Scientist: The target is the DUF7709 domain-containing protein from Comamonas.

Target sequence: MTSTTAPASDALHVAELSRVNQKITDGAADLPAVTLKDGSRVQTGTVATMLYNIALYNAGERGAVEQELKMAIPTLFKVGLFELFPPQQWIDGDNPGRSFVGTHARAYLNAAG

Starting minibinder sequence: SISYKDLAYDLFADIRASLARRAAGPRGLSPAEKRYLREKVRDELEEALDDAPFLGIEFDEERIARFIMSPLN

Predicted structure:
């Protein structure tokens, strides 16, 4: 039995992303979470960590990199990234890591609907 | 080695290109759509730039926002 990846509560999701996002500081600093105008909480460093993990994905890394990219997706929607750069355009490009993110962002939308 | 600044600028350029395609499309963008998209650009810049001090990187946020939003003018 596999559960689909459903969004965690904001607090749990933020805590999980806080650990993941320490990758970009090599664990040297805690990155804060912030509250958006709509009341949702997001973990800072998520865009930076995604960009770094896309580069790793393109270099051939898998496993943890894939899980971390998927974990970022709800936050990427909350900040409006995919309204600026829709998932289909990520998929249609020639960047494998971006295609991975776009595919899972589309899946996230479908599961939310 | 790949720097975060370079990765971020690549994303910013792709967002600008996406906005330019929408603004140049057959229906264009209404003033309400432009206002909405400007708000979302600011939200994304805030997220993308929140960790810049921790990485020792400085961004000119106003200059970057003008760059990204130029197709919405």
């Amino acid at each position: 039995m596999t559960s689909t990846t459903a969004p965690a509560s904001d607090a749990l999701h933020v805590a999980e992303l806080s650990r993941v996002n320490q990758k970009i500081t090599d664990g040297a600093a805690d990155l804060p979470a912030v509250t958006l105008k709509d009341g949702s909480r997001v973990q800072t460093g998520t865009v930076a960590t995604m960009l770094y993990n896309i580069a790793l994905y393109n270099a051939g890394e898998r496993g943890a990199v894939e899980q971390e990219l998927k974990m970022a997706i709800p936050t990427l929607f909350k900040v409006g990234l995919f309204e600026l750069f829709p998932p289909q355009q990520w998929i249609d490009g020639d960047n494998p890591g971006r295609s991975f993110v776009g595919t899972h962002a589309r899946a996230y939308l479908n599961a939310a609907g | 080695s790949i720097s975060y600044k370079d990765l971020a600028y690549d994303l910013f350029a792709d967002i600008r290109a996406s906005l330019a395609r929408r603004a140049a499309g057959p229906r264009g963008l209404s003033p309400a759509e432009k206002r909405y998209l400007r708000e979302k650009v600011r939200d994304e810049l805030e997220e993308a730039l929140d960790d810049a001090p921790f990485l020792g990187i400085e961004f000119d946020e106003e200059r970057i926002a003008r760059f990204i939003m130029s197709p919405l003018n």

Colleague: All structures and binding effects here, however plausible, are computed predictions rather than measurements.

Scientist: The first step is Asp10Glu on the binder's first helix, where Asp10 only grazes target Arg98. What happens?

Colleague: It ranks worse than the start, and the binder cannot be placed reliably. The charge is unchanged, and such a faint contact doesn't explain the loss.

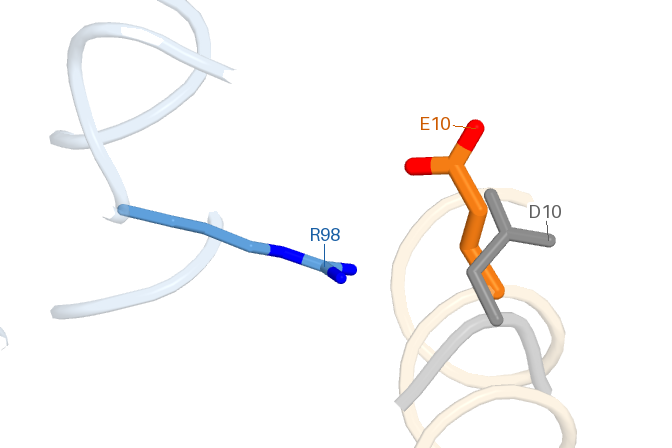
Asp10Glu beside target Arg98, with the old side chain gray, the new one orange and the target residue blue. Each close-up shows one of several predicted models, with close polar atoms joined by dashes; the text counts only contacts that most of the models share.

Scientist: Binder Leu7 rests against target Leu51. What about Leu7Trp?

Colleague: The predicted effect is strongly negative. No dependable pose emerges, perhaps because the rigid indole is too bulky to fit against this target helix.

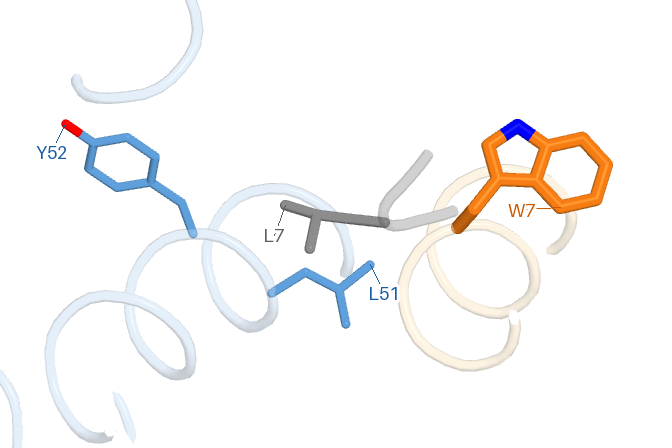
Leu7Trp with target Leu51 and Tyr52.

Scientist: On the binder's second helix, Tyr36 lies against target Glu83 and hydrogen-bonds to it. How does Tyr36Leu fare?

Colleague: It ranks worse, with an uncertain binding mode. Leucine has neither the hydroxyl nor the flat ring, so it probably cannot reproduce that interaction.

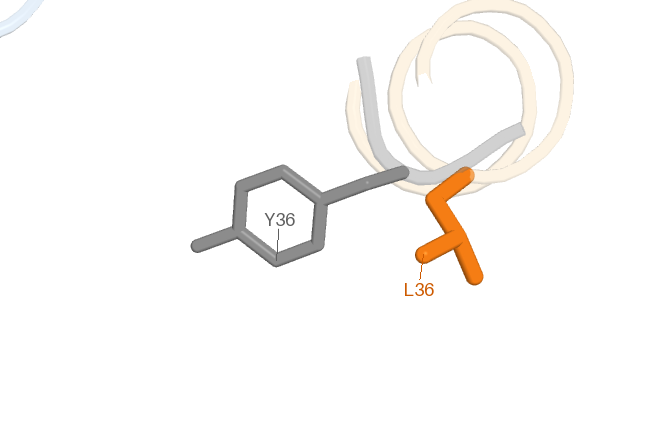
Tyr36Leu, with the old binder laid onto the new pose.

Scientist: Leu7Val+Arg21Val alters the contact with target Leu51 and binder Arg21's hydrogen bond to target Gln89. What follows?

Colleague: The pair is predicted to diminish binding sharply, and the pose is unresolved. Valine may be too short to reach either partner, but the two effects can't be separated.

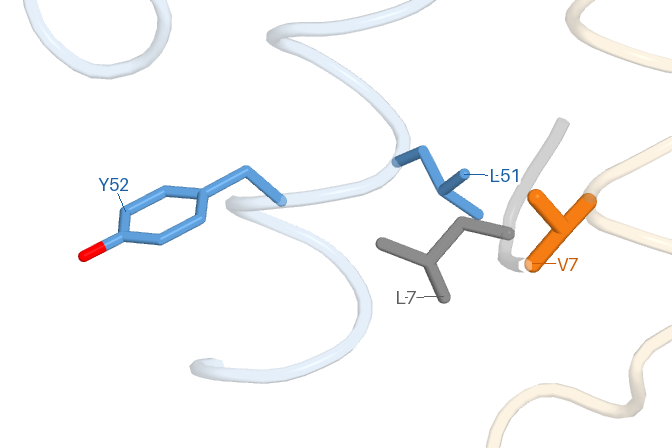
Leu7Val with target Leu51 and Tyr52.

Scientist: And Arg22Leu? Binder Arg22 hydrogen-bonds to the backbone of target Glu83.

Colleague: That is predicted to destabilize the complex greatly, leaving no trustworthy placement. Leucine's side chain cannot donate a hydrogen bond, so the binder likely loses an anchor.

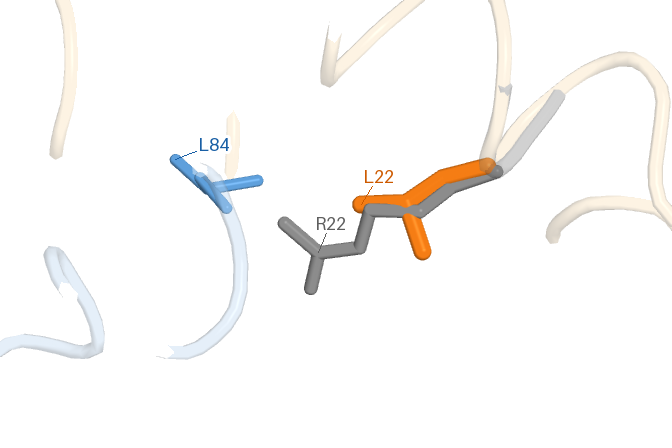
Arg22Leu near target Leu84, with the old binder overlaid on the new pose.

Scientist: Next is Asp10Gln+Ile15Trp. Binder Asp10 brushes target Arg98, while binder Ile15 sits against target Leu84.

Colleague: This ranks far worse, and its geometry is uncertain. Tryptophan might crowd the space around target Leu84, though removing the aspartate's charge could also matter.

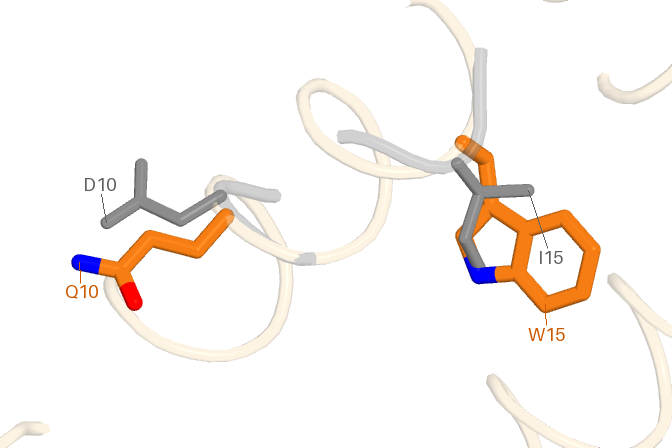
Asp10Gln+Ile15Trp, with the old binder superimposed on the new pose.

Scientist: Binder Ser18 touches target Phe85 and hydrogen-bonds to the target's Gln89 and Leu84 backbone. What does Ser18Phe do?

Colleague: It is predicted to diminish binding greatly, with no clear docking arrangement. A small hydroxyl seems to suit this close approach, whereas phenylalanine adds bulk and can make neither hydrogen bond.

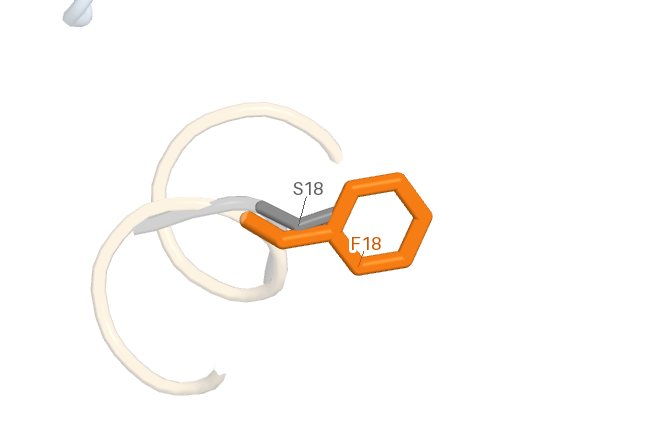
Ser18Phe, with the old binder laid onto the new pose.

Scientist: What about Tyr4Gly? Binder Tyr4 covers target Ala48 and Leu51.

Colleague: The predicted effect is large and negative, and the placement is unreliable. Glycine offers no side chain to cover that nonpolar patch and may also loosen the start of the binder's helix.

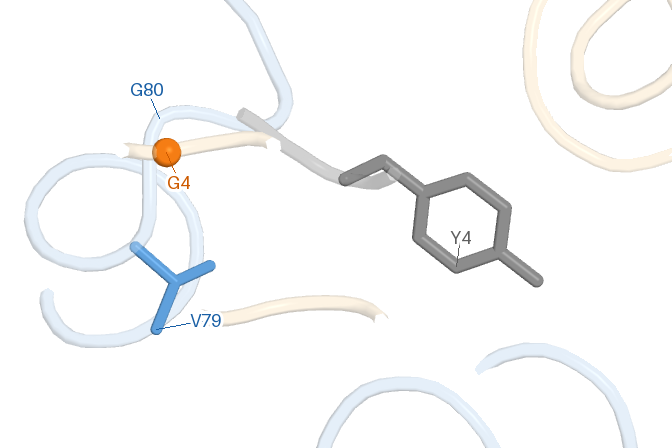
Tyr4Gly with target Val79 and Gly80, the old binder overlaid on the new pose.

Scientist: Ser18Val+Lys40Met replaces the hydrogen-bonding serine along with binder Lys40, which leans on target Leu84. How does it rank?

Colleague: Far worse, without a credible pose, so the start remains the running best. Like phenylalanine, valine lacks the hydroxyl, which is a plausible cause, although Lys40Met may contribute.

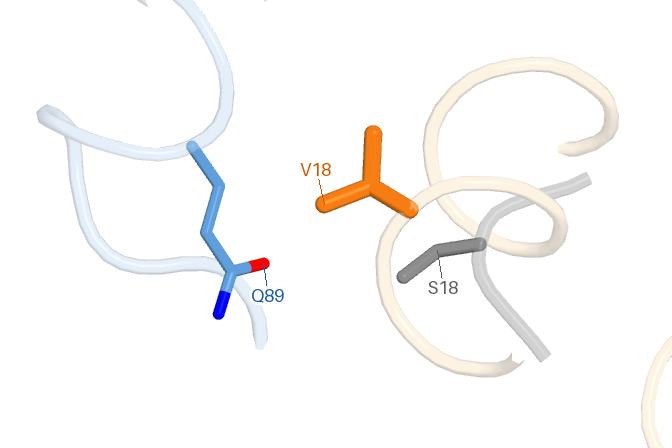
Ser18Val near target Gln89, with the old binder superimposed on the new pose.

Scientist: Then comes Leu7Met+Glu44Phe. Binder Leu7 meets target Leu51, and binder Glu44 lies against target Leu84.

Colleague: This is predicted to boost binding greatly, and both edits carry forward in the new running best. Met7 touches target Leu51 and Tyr52, while Phe44 nestles among target Val79, Leu81 and Leu84. Binder Glu47 and Ala48 gain contacts with target Leu36 and Val47, respectively, and binder Lys40 leaves target Leu84. A ring probably suits that hydrophobic patch better than a carboxylate, which is costly to bury, but this step doesn't isolate either edit.

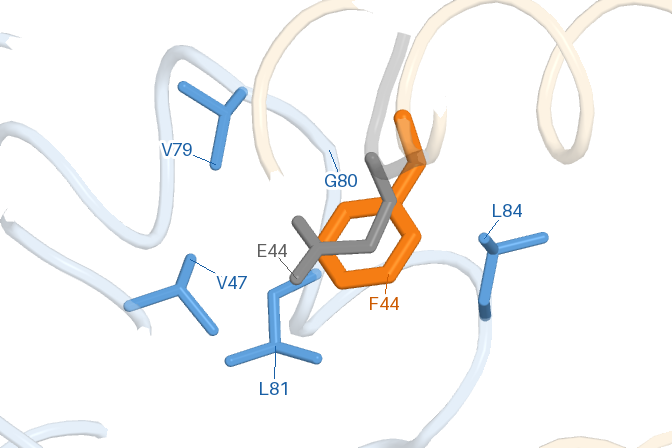
Glu44Phe with target Val47, Val79, Gly80, Leu81 and Leu84.

Scientist: In the running best, binder Tyr4 contacts target Tyr52. What does Tyr4Leu change?

Colleague: The predicted effect is neutral, so it isn't kept. Leu4 retains that contact, while binder Met7 shifts from target Tyr52 to Ala55. Taken with the glycine result, this suggests that the position needs nonpolar bulk, though not necessarily a ring.

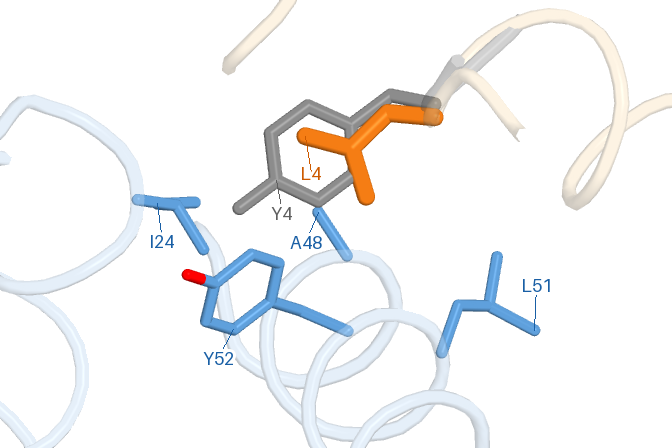
Tyr4Leu with target Ile24, Ala48, Leu51 and Tyr52.

Scientist: And Ile15Asn+Arg21Leu? Binder Ile15 now contacts target Leu84 and Phe85, and binder Arg21 hydrogen-bonds to target Gln89.

Colleague: Together they are predicted to destabilize the complex severely, and the pose becomes doubtful. Polar asparagine is probably a poor partner for those hydrophobic residues, though the arginine's hydrogen bond is removed too.

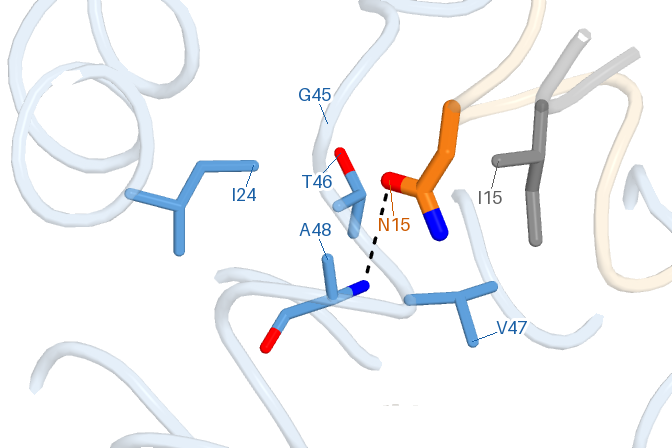
Ile15Asn with target Ile24, Gly45, Thr46, Val47 and Ala48, the old binder laid onto the new pose.

Scientist: How about Tyr4Phe+Asp14Ser? Binder Tyr4 touches target Tyr52, while binder Asp14 meets target Phe85 and forms a salt bridge with target Arg98.

Colleague: It ranks about the same, and the running best stands. Phe4 covers target Ala48 and Leu51. Ser14 keeps the Phe85 contact and hydrogen-bonds to target Arg98, which gains a salt bridge with binder Asp10. That rearrangement may compensate for the missing charge.

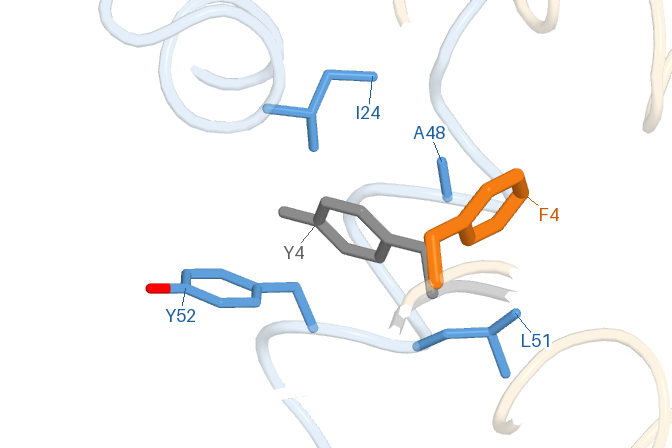
Tyr4Phe with target Ile24, Ala48, Leu51 and Tyr52.

Scientist: Asp10Glu+Arg21Thr involves the faint contact with target Arg98 and the hydrogen bond to target Gln89. What is the result?

Colleague: Predicted binding is essentially unchanged, and neither edit is kept. Glu10 still just skims target Arg98, and Thr21 makes no lasting contact, so the arginine's bond looks dispensable here. Asp10Glu alone ranked worse in the starting design; perhaps the present interface is more forgiving.

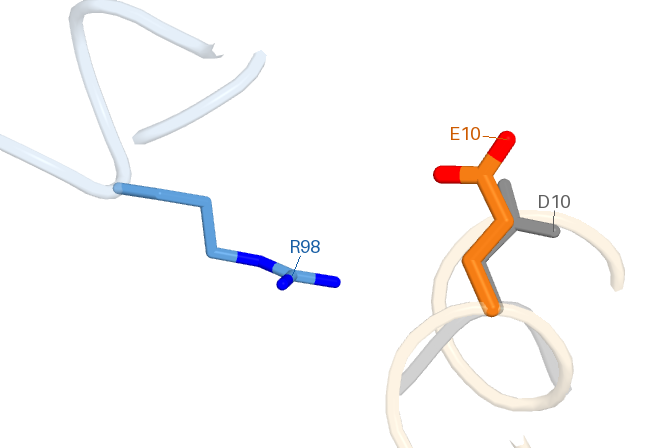
Asp10Glu with target Arg98.

Scientist: Next is Ala8Ser+Phe44Ala. Binder Ala8 scarcely reaches target Leu51, and binder Phe44 fits against target Val79, Leu81 and Leu84.

Colleague: The predicted effect is negative. Ser8 remains marginal, and Ala44 only brushes target Val79 and Leu84. Binder Ile15 gains a contact with target Leu81, and binder Asp50 hydrogen-bonds to the backbone of target Gly45. Those gains apparently don't make up for the ring, although the serine could share responsibility.

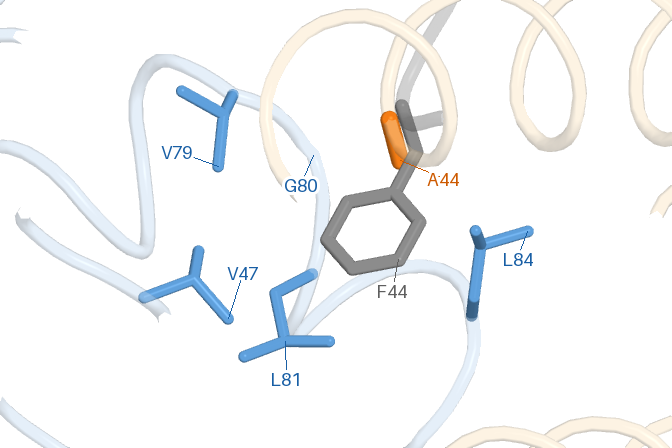
Phe44Ala with target Val47, Val79, Gly80, Leu81 and Leu84.

Scientist: Leu11Gly+Phe44Pro changes that same phenylalanine plus binder Leu11, which contacts target Leu51, Leu81, Phe85 and Trp90. How does it fare?

Colleague: It ranks far worse, with no reliable pose. Two substantial hydrophobic side chains are removed, and both glycine and proline tend to disrupt helices, so packing and folding may suffer together.

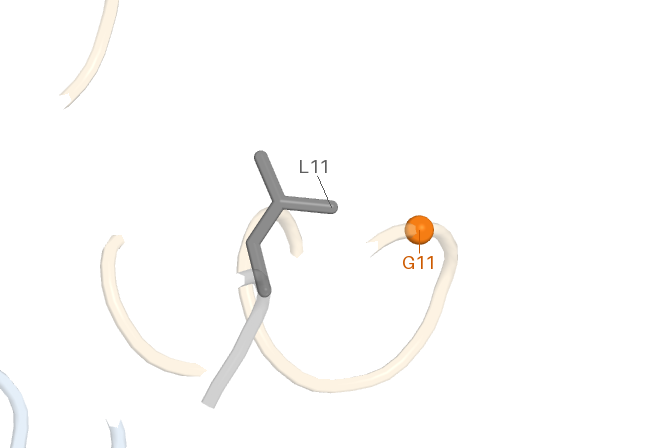
Leu11Gly, with the old binder overlaid on the new pose.

Scientist: Binder Glu47 lies against target Leu36 and Val79. What does Glu47Phe do?

Colleague: It is predicted to stabilize the complex and joins the running best. Phe47 reaches target Val34, Val42 and Gln43 in the strands, along with target Thr44, Val47 and Val79. Binder Glu39 gains a salt bridge with target Lys37, while binder Met7 loses its contact with target Tyr52. The ring likely buries this valine-rich surface more effectively than a charged side chain.

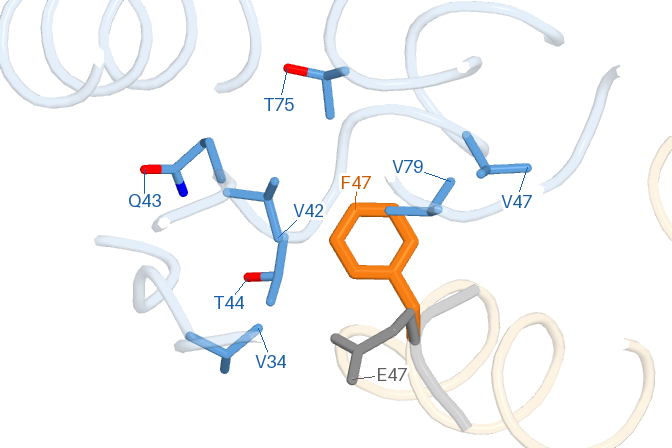
Glu47Phe with target Val34, Val42, Gln43, Thr44, Val47, Thr75 and Val79.

Scientist: And Ala8Leu, where binder Ala8 makes only glancing contact with target Leu51?

Colleague: It ranks about level and isn't carried forward. Leu8 does settle against target Leu51, but binder Tyr4, Met7 and Leu11 already surround that residue, so there may be little left to bury.

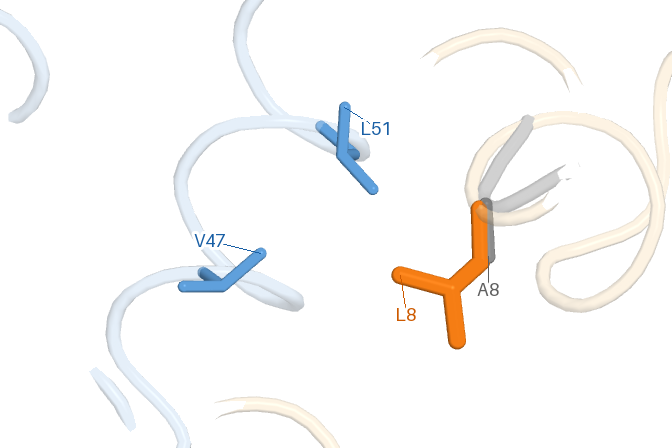
Ala8Leu with target Val47 and Leu51.

Scientist: Which design is best overall?

Colleague: The one carrying Leu7Met+Glu44Phe+Glu47Phe, which ranks far better than the start and has a confidently predicted interface.

Its sequence is: SISYKDMAYDLFADIRASLARRAAGPRGLSPAEKRYLREKVRDFLEFALDDAPFLGIEFDEERIARFIMSPLN

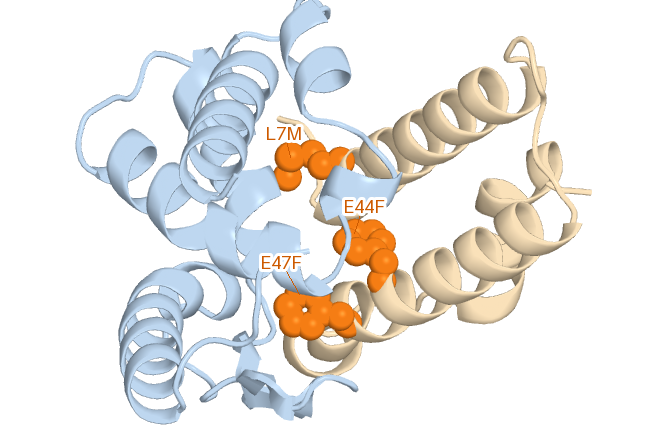
The final complex, with the target pale blue, the binder pale orange and the side chains that differ from the start as orange spheres.

Scientist: So what does this target want from a binder?

Colleague: The predictions favor a broad hydrophobic face across both binder helices. On the second, that means phenylalanine at 44 for target Val79, Leu81 and Leu84, and at 47 for the neighboring valine-rich surface. On the first, Leu11 and Ile15 cover the region around target Phe85, while Met7 and a sizable residue at 4 meet the helix carrying target Leu51. Tyrosine, phenylalanine and leucine all appear acceptable at 4.

They also favor keeping the binder's polar anchors: little Ser18 for the target's Leu84 backbone and Gln89, Arg22 for its Glu83 and Leu84 backbone, and Tyr36 for its Glu83. Binder positions 8, 10, 14 and 21 tolerate some edits once Met7 and Phe44 are present, without a predicted gain.

The predictions argue against tryptophan at binder position 7, phenylalanine at 18, leucine at 22 or 36, and glycine at 4. Paired edits also suggest avoiding very bulky or polar residues at 15, a small side chain at 44, and glycine or proline within the contacting helices.